# Tuning a nanobody against an Acinetobacter LprI protein

The target is an Acinetobacter protein of the LprI lysozyme inhibitor family, possibly a single domain of it. The site is a helical surface, which a nanobody meets with its three binding loops (CDR1, CDR2 and CDR3) and part of its framework.

Target sequence: MKNILLILLGLLSSFSAYAQCQTGNVYTDIACYEKKLKEDKQELNKIYNGFYASLDEEGKTTLNESQKAWIVYREKECNGLMAYFAPESQGGGPYLMTLSCTVTKTAERIKELKGYLE

Starting nanobody: QVQLQESGGGLVQAGGSLRLSCAASGSISSFLAMDWDRQAPGKQRELVATITRGGSTKYADSVKGRFTISRDNAKNTVYLQMNSLKPEDTAVYYCNAFDLRPTDDDGLYWGQGTQVTVSS

Computed backbone of the complex, before any changes:
């Protein structure tokens, strides 16, 4: 009962965010996530710059502080905390974990900033 | 890629003054903001002062009235004038810049830091 529920929860979480880049080949999946990260950084920068331009000087300062804090948070979470718990292994597995974390956090930030513009 | 280099730190008596400089390897006129942060031993890094491209400034409450941030676009340099220094101001001071043009990084650039030590 308990083990079946944990398996289902794991499958559901995998299904929601990573289906496109989860082929089972570590290096294929890394390439997929690297491409997505590049695209998402371009989109984030576009959205951010548009939002920034719409704000008065106080709003610009507040947005800059928020984005700086988010960049630091993403780095410490994905390349700090998650990397600490990643299996010590040879090959690309640990990097795939931290890269997919970075992609997920970046996509979430895009949605957060778009929410202010709606 | 922009490089930032801090200078002007050192040892000073309480009540004294220091002026920190942050020299950029390229033009700073396009940066959305330039900040001074500080980190004391065992503490988290904190914002001290920020200046926007438009010249607006904001300060941490602990330094208001004592510290002044300014920028000189012709010299590609940002300054922090620190007056009436207190032992609590002892920290490594970091310059950073924020520029969201498409780059390899998320547009946040850090200096290496300069030590400020205020003796009682």
């Amino acid at each position: 009962m308990k083990n079946i529920l944990l398996i289902l929860l794991g499958l559901l979480s995998s299904f929601s965010a990573y289906a496109q880049c989860q082929t089972g080949n570590v290096y294929t999946d890394i390439a997929c996530y690297e491409k997505k990260l590049k695209e998402d950084k371009q989109e984030l920068n576009k959205i951010y710059n548009g939002f920034y331009a719409s704000l008065d000087e106080e709003g610009k300062t507040t947005l800059n502080e928020s984005q700086k804090a988010w960049i630091v948070y993403r780095e410490k979470e994905c390349n700090g905390l998650m990397a600490y718990f990643a299996p010590e292994s040879q090959g690309g597995g640990p990097y795939l974990m931290t890269l997919s974390c970075t992609v997920t956090k970046t996509a979430e930030r895009i949605k957060e900033l778009k929410g202010y513009l709606e | 890629q922009v490089q930032l280099q801090e200078s002007g730190g050192g040892l000073v008596q309480a009540g004294g003054s220091l002026r920190l400089s942050c020299a950029a390897s390229g033009s700073i006129s396009s940066f959305l903001a330039m900040d001074w942060d500080r980190q004391a031993p065992g503490k988290q890094r904190e914002l001290v002062a920020t200046i926007t491209r438009g010249g607006s400034t904001k300060y941490a409450d602990s330094v208001k009235g004592r510290f002044t941030i300014s920028r000189d676009n012709a010299k590609n340099t940002v300054y922090l004038q620190m007056n009436s220094l207190k032992p609590e101001d002892t920290a490594v001071y970091y310059c950073n810049a924020f520029d969201l043009r498409p780059t390899d990084d998320d547009g946040l650039y850090w200096g290496q830091g300069t030590q400020v030590t205020v003796s009682s």

All structures and binding outcomes here are computer predictions, not measurements. Each trial alters the best design so far, called the template. Substitutions are always in the nanobody, and numbering is sequential along each chain rather than following an antibody scheme.

## 1. Ser56Arg and Asp106Trp

Ser56 in CDR2 hydrogen-bonds to target Glu57, and Asp106 in CDR3 forms a salt bridge with target Arg74. What do Ser56Arg and Asp106Trp together do to affinity?

They sharply reduce predicted affinity, leaving no reliable binding arrangement. Both replace a small polar side chain with a bulky one, so crowding is plausible, but neither can be singled out.

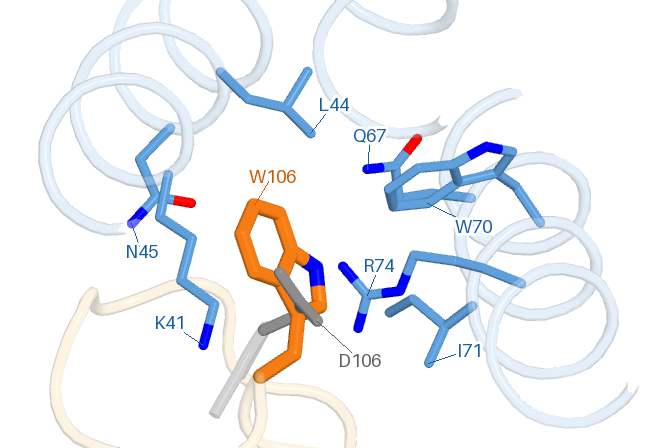
Asp106Trp near target Ile71 and Arg74, with the old side chain gray, the new one orange and target residues blue. The close-ups each come from a single predicted structure, whose polar contacts are dashed; a bond that most other predictions lack is treated as absent in the text.

## 2. Lys58Arg

Lys58 in CDR2 lies against target Thr61 and Glu65, pairing with the latter's negative charge. Is binding tighter or looser after Lys58Arg?

Neither, really, in the prediction, so the template stands. Arginine keeps the Thr61 contact and the salt bridge, suggesting that either positive side chain serves.

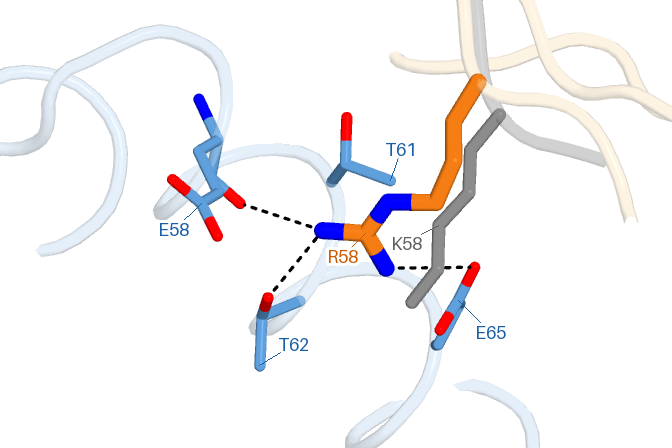
Lys58Arg beside target Thr61 and Glu65.

## 3. Phe98Tyr

Phe98 in CDR3 sits among target Tyr48, Asn64, Gln67 and Ile71. Should we expect Phe98Tyr to boost binding?

No, expect little change, and phenylalanine stays. The nanobody shifts, placing the tyrosine against target Lys68 and Ile71. Lys68 gains a hydrogen bond with binder Thr50 but loses its salt bridge with binder Asp37, so gains and losses may roughly cancel.

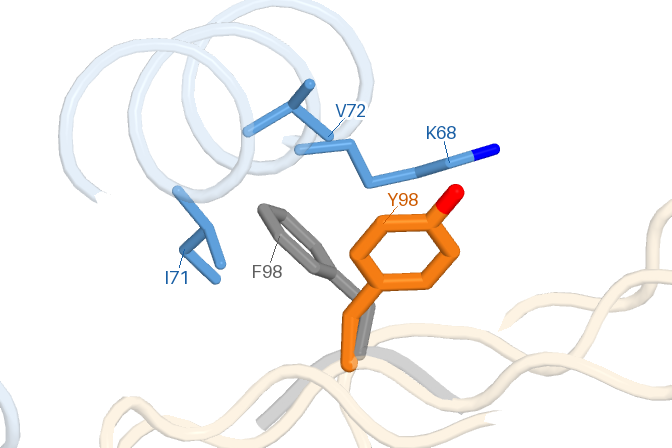
Phe98Tyr with target Lys68, Ile71 and Val72.

## 4. Asp35Asn and Phe98Val

Asp35 in CDR1 makes a salt bridge with target Lys68, while the Phe98 ring reaches target Tyr48, Asn64, Gln67 and Ile71. How does affinity respond to Asp35Asn plus Phe98Val?

Predicted affinity falls steeply, and no convincing complex emerges. One substitution removes a charge and the other shrinks a hydrophobic side chain; either or both could be responsible.

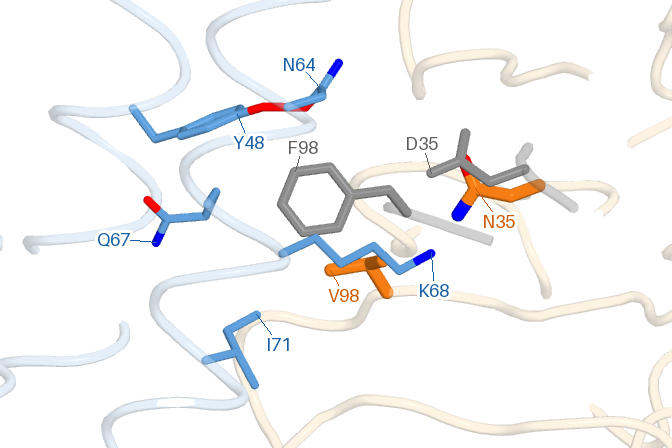
Phe98Val and Asp35Asn near target Tyr48, Gln67 and Lys68.

## 5. Leu32Ile and Thr50Pro

Leu32 in CDR1 rests on target Tyr48 and Tyr52, with a backbone hydrogen bond to the latter. Thr50 in CDR2 only grazes target Thr61 and Glu65. Do Leu32Ile and Thr50Pro tighten or loosen binding?

Binding is predicted to be much looser, and the nanobody's placement becomes uncertain. Proline may distort the strand leading into CDR2, though this pair alone cannot separate the two effects.

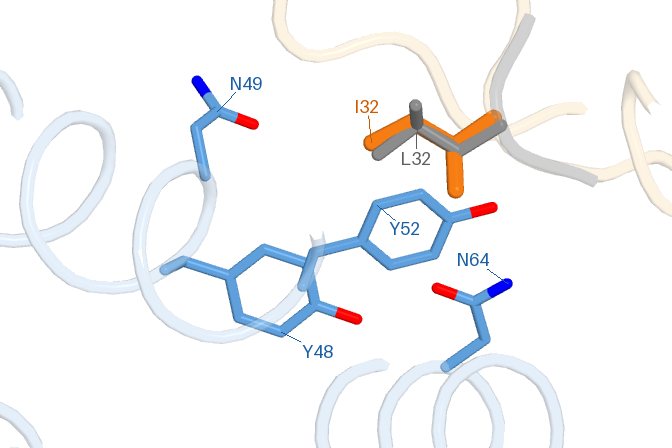
Leu32Ile beside target Tyr48 and Tyr52.

## 6. Leu32Ile

The template is still the starting design, with Leu32 against target Tyr48 and Tyr52. Is Leu32Ile alone likely to boost binding?

Yes, a boost is predicted, and this becomes the template. The nanobody repositions so that Ile32 touches target Tyr48 and Gln67, its backbone bonding to target Asn64. Binder Thr50 and Thr52 gain hydrogen bonds to target Lys68 and Tyr52 respectively, while binder Asp37 loses its salt bridge. The benefit may come from this wider rearrangement. It also points to proline as the problem in trial 5.

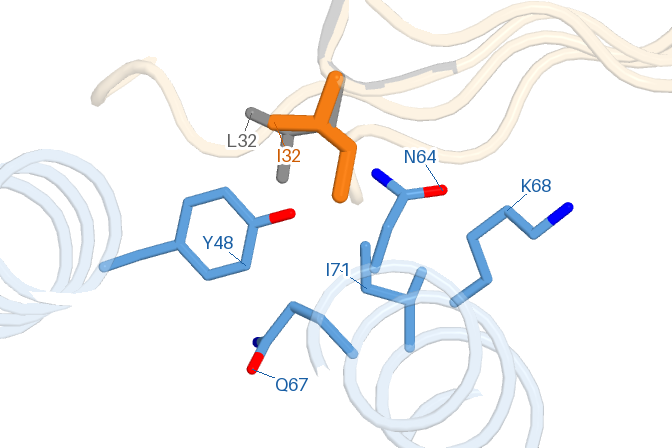
Leu32Ile among target Tyr48, Asn64 and Gln67.

## 7. Leu100His

In the new template, Leu100 in CDR3 nestles among target Asn45, Tyr48, Gln67 and Ile71. What does Leu100His do to affinity?

It greatly reduces computed affinity, with no dependable structure to inspect. A flat, polar ring probably fits poorly where leucine offers a hydrophobic surface to the target's tyrosine and isoleucine.

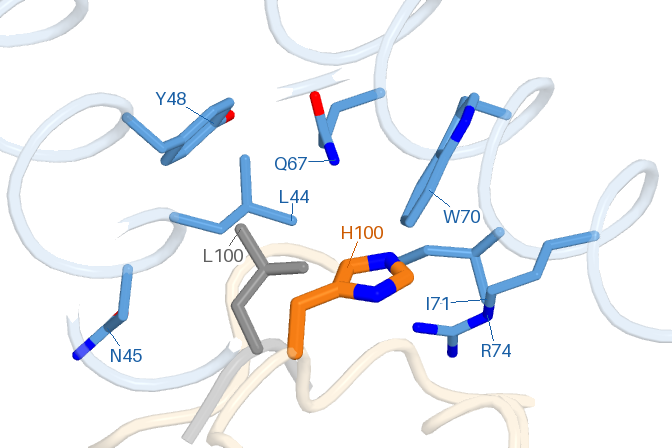
Leu100His near target Asn45, Tyr48, Gln67 and Ile71.

## 8. Ile32Leu and Leu100Tyr

Ile32 and Leu100 both lean on target Tyr48 and Gln67. Tighter or looser after Ile32Leu with Leu100Tyr?

Far looser, the prediction says, and no clear docking position remains. Because Ile32Leu is a reversion, this is simply the starting design plus Tyr100. That implicates the tyrosine, which may be too large for the space.

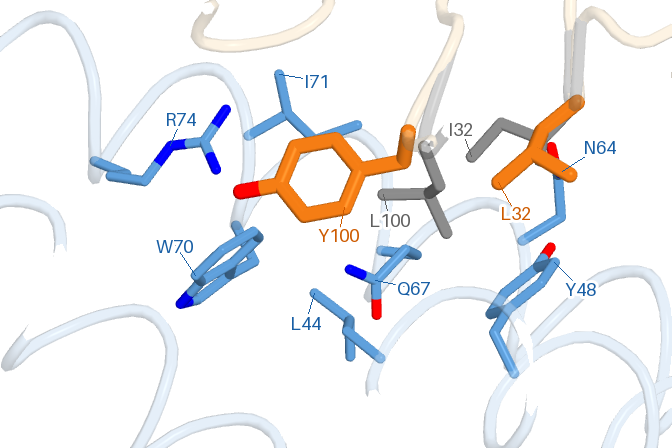
Leu100Tyr and Ile32Leu with target Tyr48, Asn64, Gln67 and Ile71.

## 9. Pro102Met

Pro102 in CDR3 touches target Gln42. Should Pro102Met improve binding?

No, expect a steep decline. The complex is too uncertain for contacts to explain it, but proline restricts the backbone, and a flexible methionine may let the loop lose its shape.

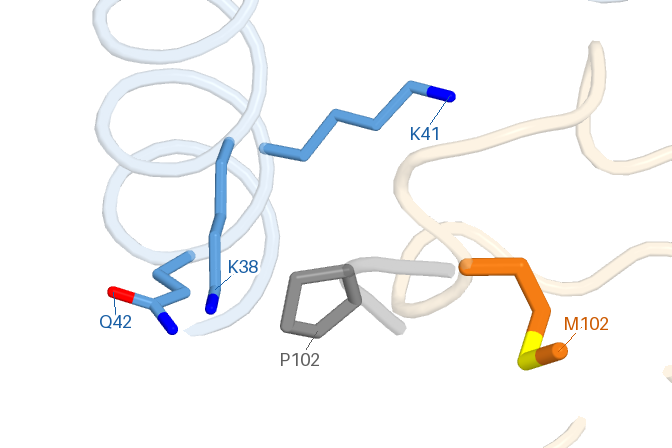
Pro102Met near target Lys38, Lys41 and Gln42.

## 10. Phe98Leu and Thr103Val

Phe98 now lies against target Lys68 and Ile71, and farther along CDR3 the backbone of Thr103 hydrogen-bonds to target Lys41. What happens to affinity with Phe98Leu and Thr103Val?

Predicted affinity rises, and both enter the template. The nanobody shifts again: Leu98 meets target Gln67, Val103 rests on target Lys41 and Gln42, and binder Ile32 trades target Gln67 for Tyr52 and Asn64. A smaller residue at 98 may let CDR1 settle, and valine may suit the hydrocarbon stem of Lys41, but the credit belongs to the pair.

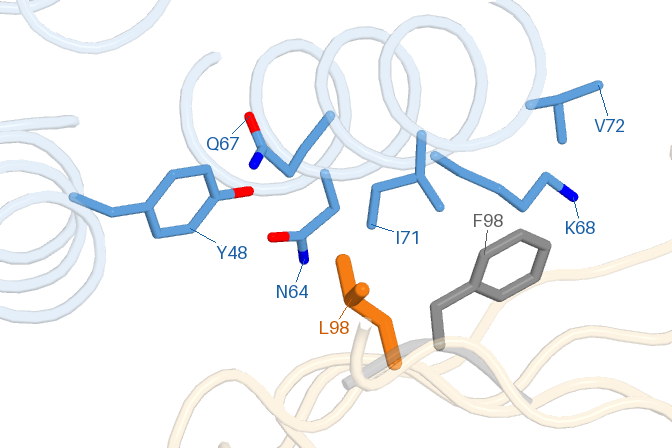
Phe98Leu among target Gln67, Lys68 and Ile71.

## 11. Asp105Glu

Asp105 in CDR3 holds target Lys41 through a backbone hydrogen bond. Does Asp105Glu make binding tighter or looser?

Looser, as modelled. Glutamate keeps the charge but only brushes Lys41, suggesting that local geometry matters more than charge alone. A salt bridge gained between binder Asp106 and target Arg74 does not make up the difference.

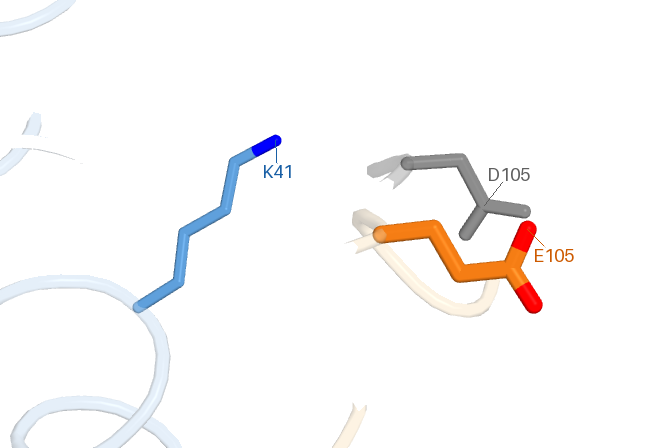
Asp105Glu beside target Lys41.

## 12. Ile32Arg

Ile32 contacts target Tyr48, Tyr52 and Asn64, with its backbone bonded to Asn64. Can we expect a boost from Ile32Arg?

No, expect a decline. Arginine keeps both tyrosine contacts and the backbone bond, and adds a hydrogen bond to target Asn49. However, binder Leu100 leaves target Tyr48, and binder Asp105 loses its bond to target Lys41. Accommodating the long, charged side chain seems to come at CDR3's expense.

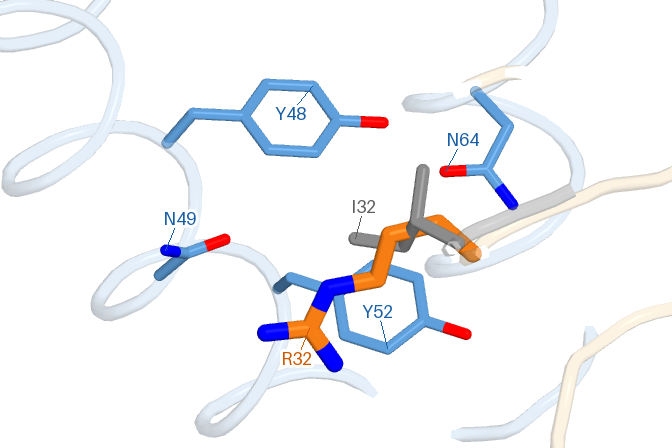
Ile32Arg with target Tyr48, Asn49, Tyr52 and Asn64.

## 13. Asp104Gly

Asp104 in CDR3 makes only glancing contact with target Lys38 and Lys41. What does Asp104Gly do to affinity?

It reduces predicted affinity substantially. The glycine backbone bonds to Lys41, while binder Asp105 loses its own bond to that residue. Glycine's extra freedom may unsettle the loop, which would explain how a residue with so little contact can matter.

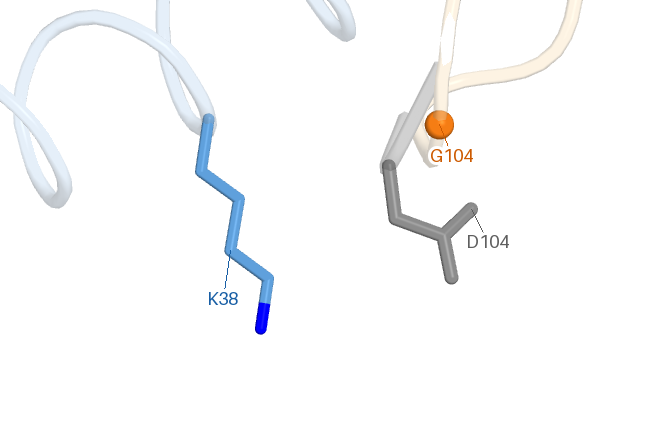
Asp104Gly near target Lys38.

## 14. Leu100Pro

Leu100 now rests on target Tyr48 and makes a backbone hydrogen bond to target Asn45. Tighter or looser with Leu100Pro?

Much looser, by prediction. Proline retains the Asn45 bond but touches target Asn49 instead of Tyr48. Its compact ring probably lacks leucine's reach and may also strain the loop.

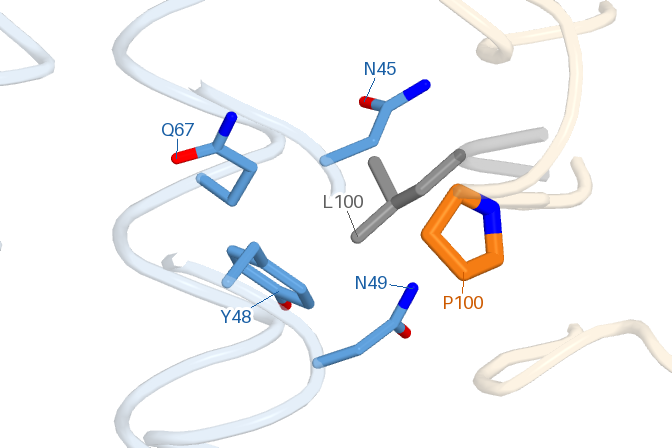
Leu100Pro beside target Asn45, Tyr48 and Asn49.

## 15. Leu98Arg

Leu98 sits against target Gln67. Should we expect Leu98Arg to strengthen binding?

No, a large drop is predicted, without a trustworthy bound structure. Arginine would bring a positive charge near target Lys68, into a space that appears to prefer hydrophobic or aromatic side chains.

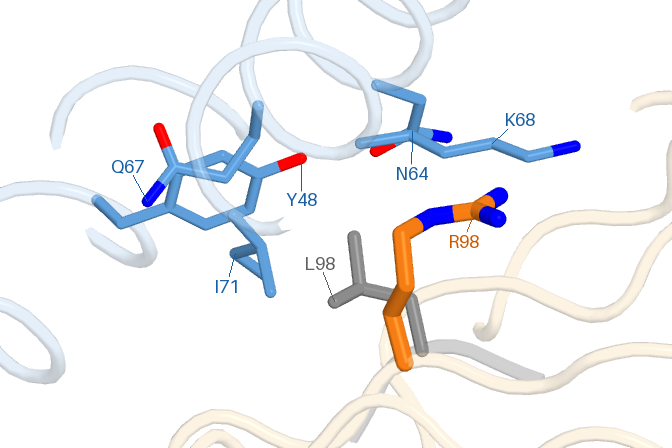
Leu98Arg near target Gln67, Lys68 and Ile71.

## 16. Ile32Leu

Ile32 still touches target Tyr48, Tyr52 and Asn64, in a template carrying Leu98 and Val103. How does the reversion Ile32Leu affect affinity?

It raises predicted affinity greatly and gives a new template. Leucine keeps both tyrosine contacts and the backbone bond to Asn64, while binder Leu98 gains target Asn64 and binder Leu100 gains target Gln67. Isoleucine wins the same comparison in trial 6, so the preferred branching at 32 appears to depend on the residues in CDR3.

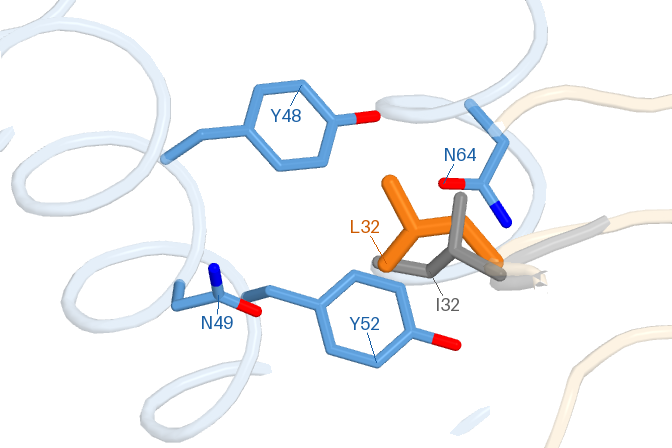
Ile32Leu among target Tyr48, Tyr52 and Asn64.

## 17. Asp104Asn

In this template, Asp104 forms a salt bridge with target Lys38. Is binding tighter or looser after Asp104Asn?

Neither, according to the prediction, so aspartate stays. Asparagine merely skims target Lys38 and Lys41, implying that the salt bridge contributes little. The earlier glycine penalty therefore more likely reflects loop shape than lost charge.

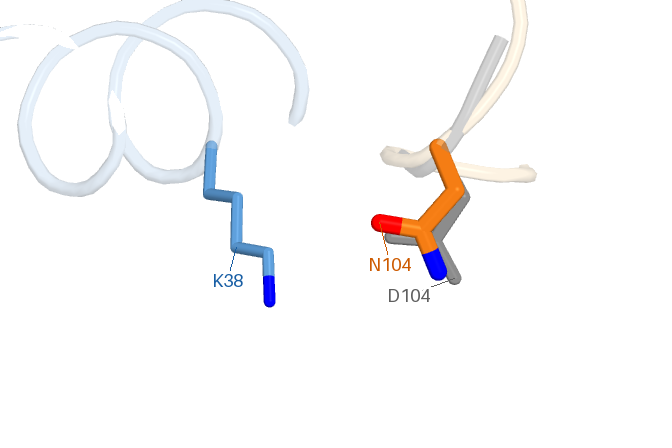
Asp104Asn beside target Lys38.

## 18. Ala33Ser and Leu100Pro

Ala33 in CDR1 touches target Asn64, and Leu100 contacts target Asn45, Tyr48 and Gln67. Should Ala33Ser with Leu100Pro boost binding?

No, expect a large decline. Serine keeps the Asn64 contact, but proline holds only a backbone bond to Asn45. Binder Val103 loses its hydrogen bond to target Lys41, and binder Asp104 its salt bridge. Given trial 14, proline is the likelier cause, though serine is untested alone.

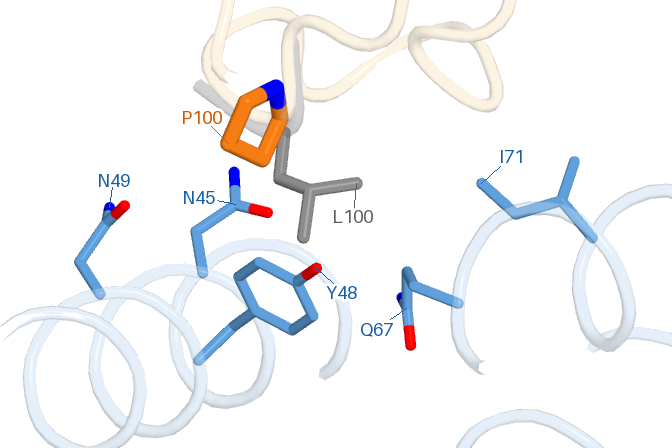
Leu100Pro with target Asn45, Tyr48 and Gln67.

## What this target wants

The best design comes from trial 16 and is predicted to bind far better than the start, with a confidently modelled interface. Since position 32 returns to leucine, it differs only by Phe98Leu and Thr103Val.

Final nanobody: QVQLQESGGGLVQAGGSLRLSCAASGSISSFLAMDWDRQAPGKQRELVATITRGGSTKYADSVKGRFTISRDNAKNTVYLQMNSLKPEDTAVYYCNALDLRPVDDDGLYWGQGTQVTVSS

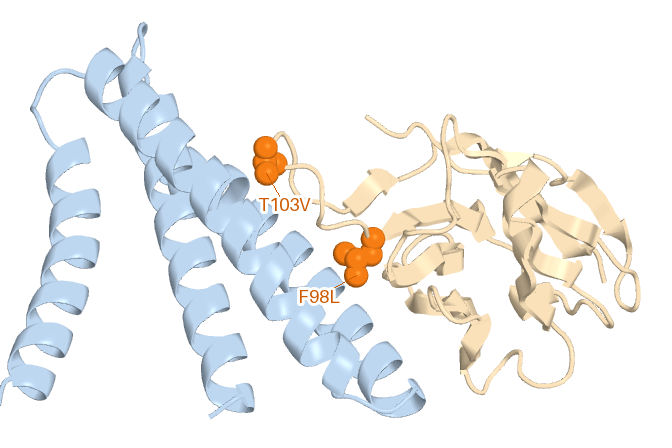
The final complex, with the target pale blue, the nanobody pale orange and the side chains changed by Phe98Leu and Thr103Val as orange spheres.

The predictions favor a core of medium-sized hydrophobic side chains: binder Leu32, Leu98 and Leu100 together cover target Tyr48, Tyr52, Asn64 and Gln67. Nearby, binder Ala33 meets target Asn64, and binder Leu108 lies on target Lys68 and Ile71. The core is best judged as a unit, since the preference at 32 reverses when CDR3 changes.

Around it, the favored design supplies complementary polar groups. Binder Asp35 and Asp37 pair with target Lys68, a positive residue at binder position 58 pairs with target Glu65, and binder Ser56 bonds to target Glu57. The CDR3 stretch facing target Lys38, Lys41 and Gln42 fares best with Pro102, Val103, aspartate or asparagine at 104, and Asp105.

The predictions disfavor arginine at binder positions 32 and 98, aromatic rings or proline at 100, and proline at 50. They also argue against substitutions likely to loosen or reshape CDR3, such as methionine at 102, glycine at 104 and glutamate at 105.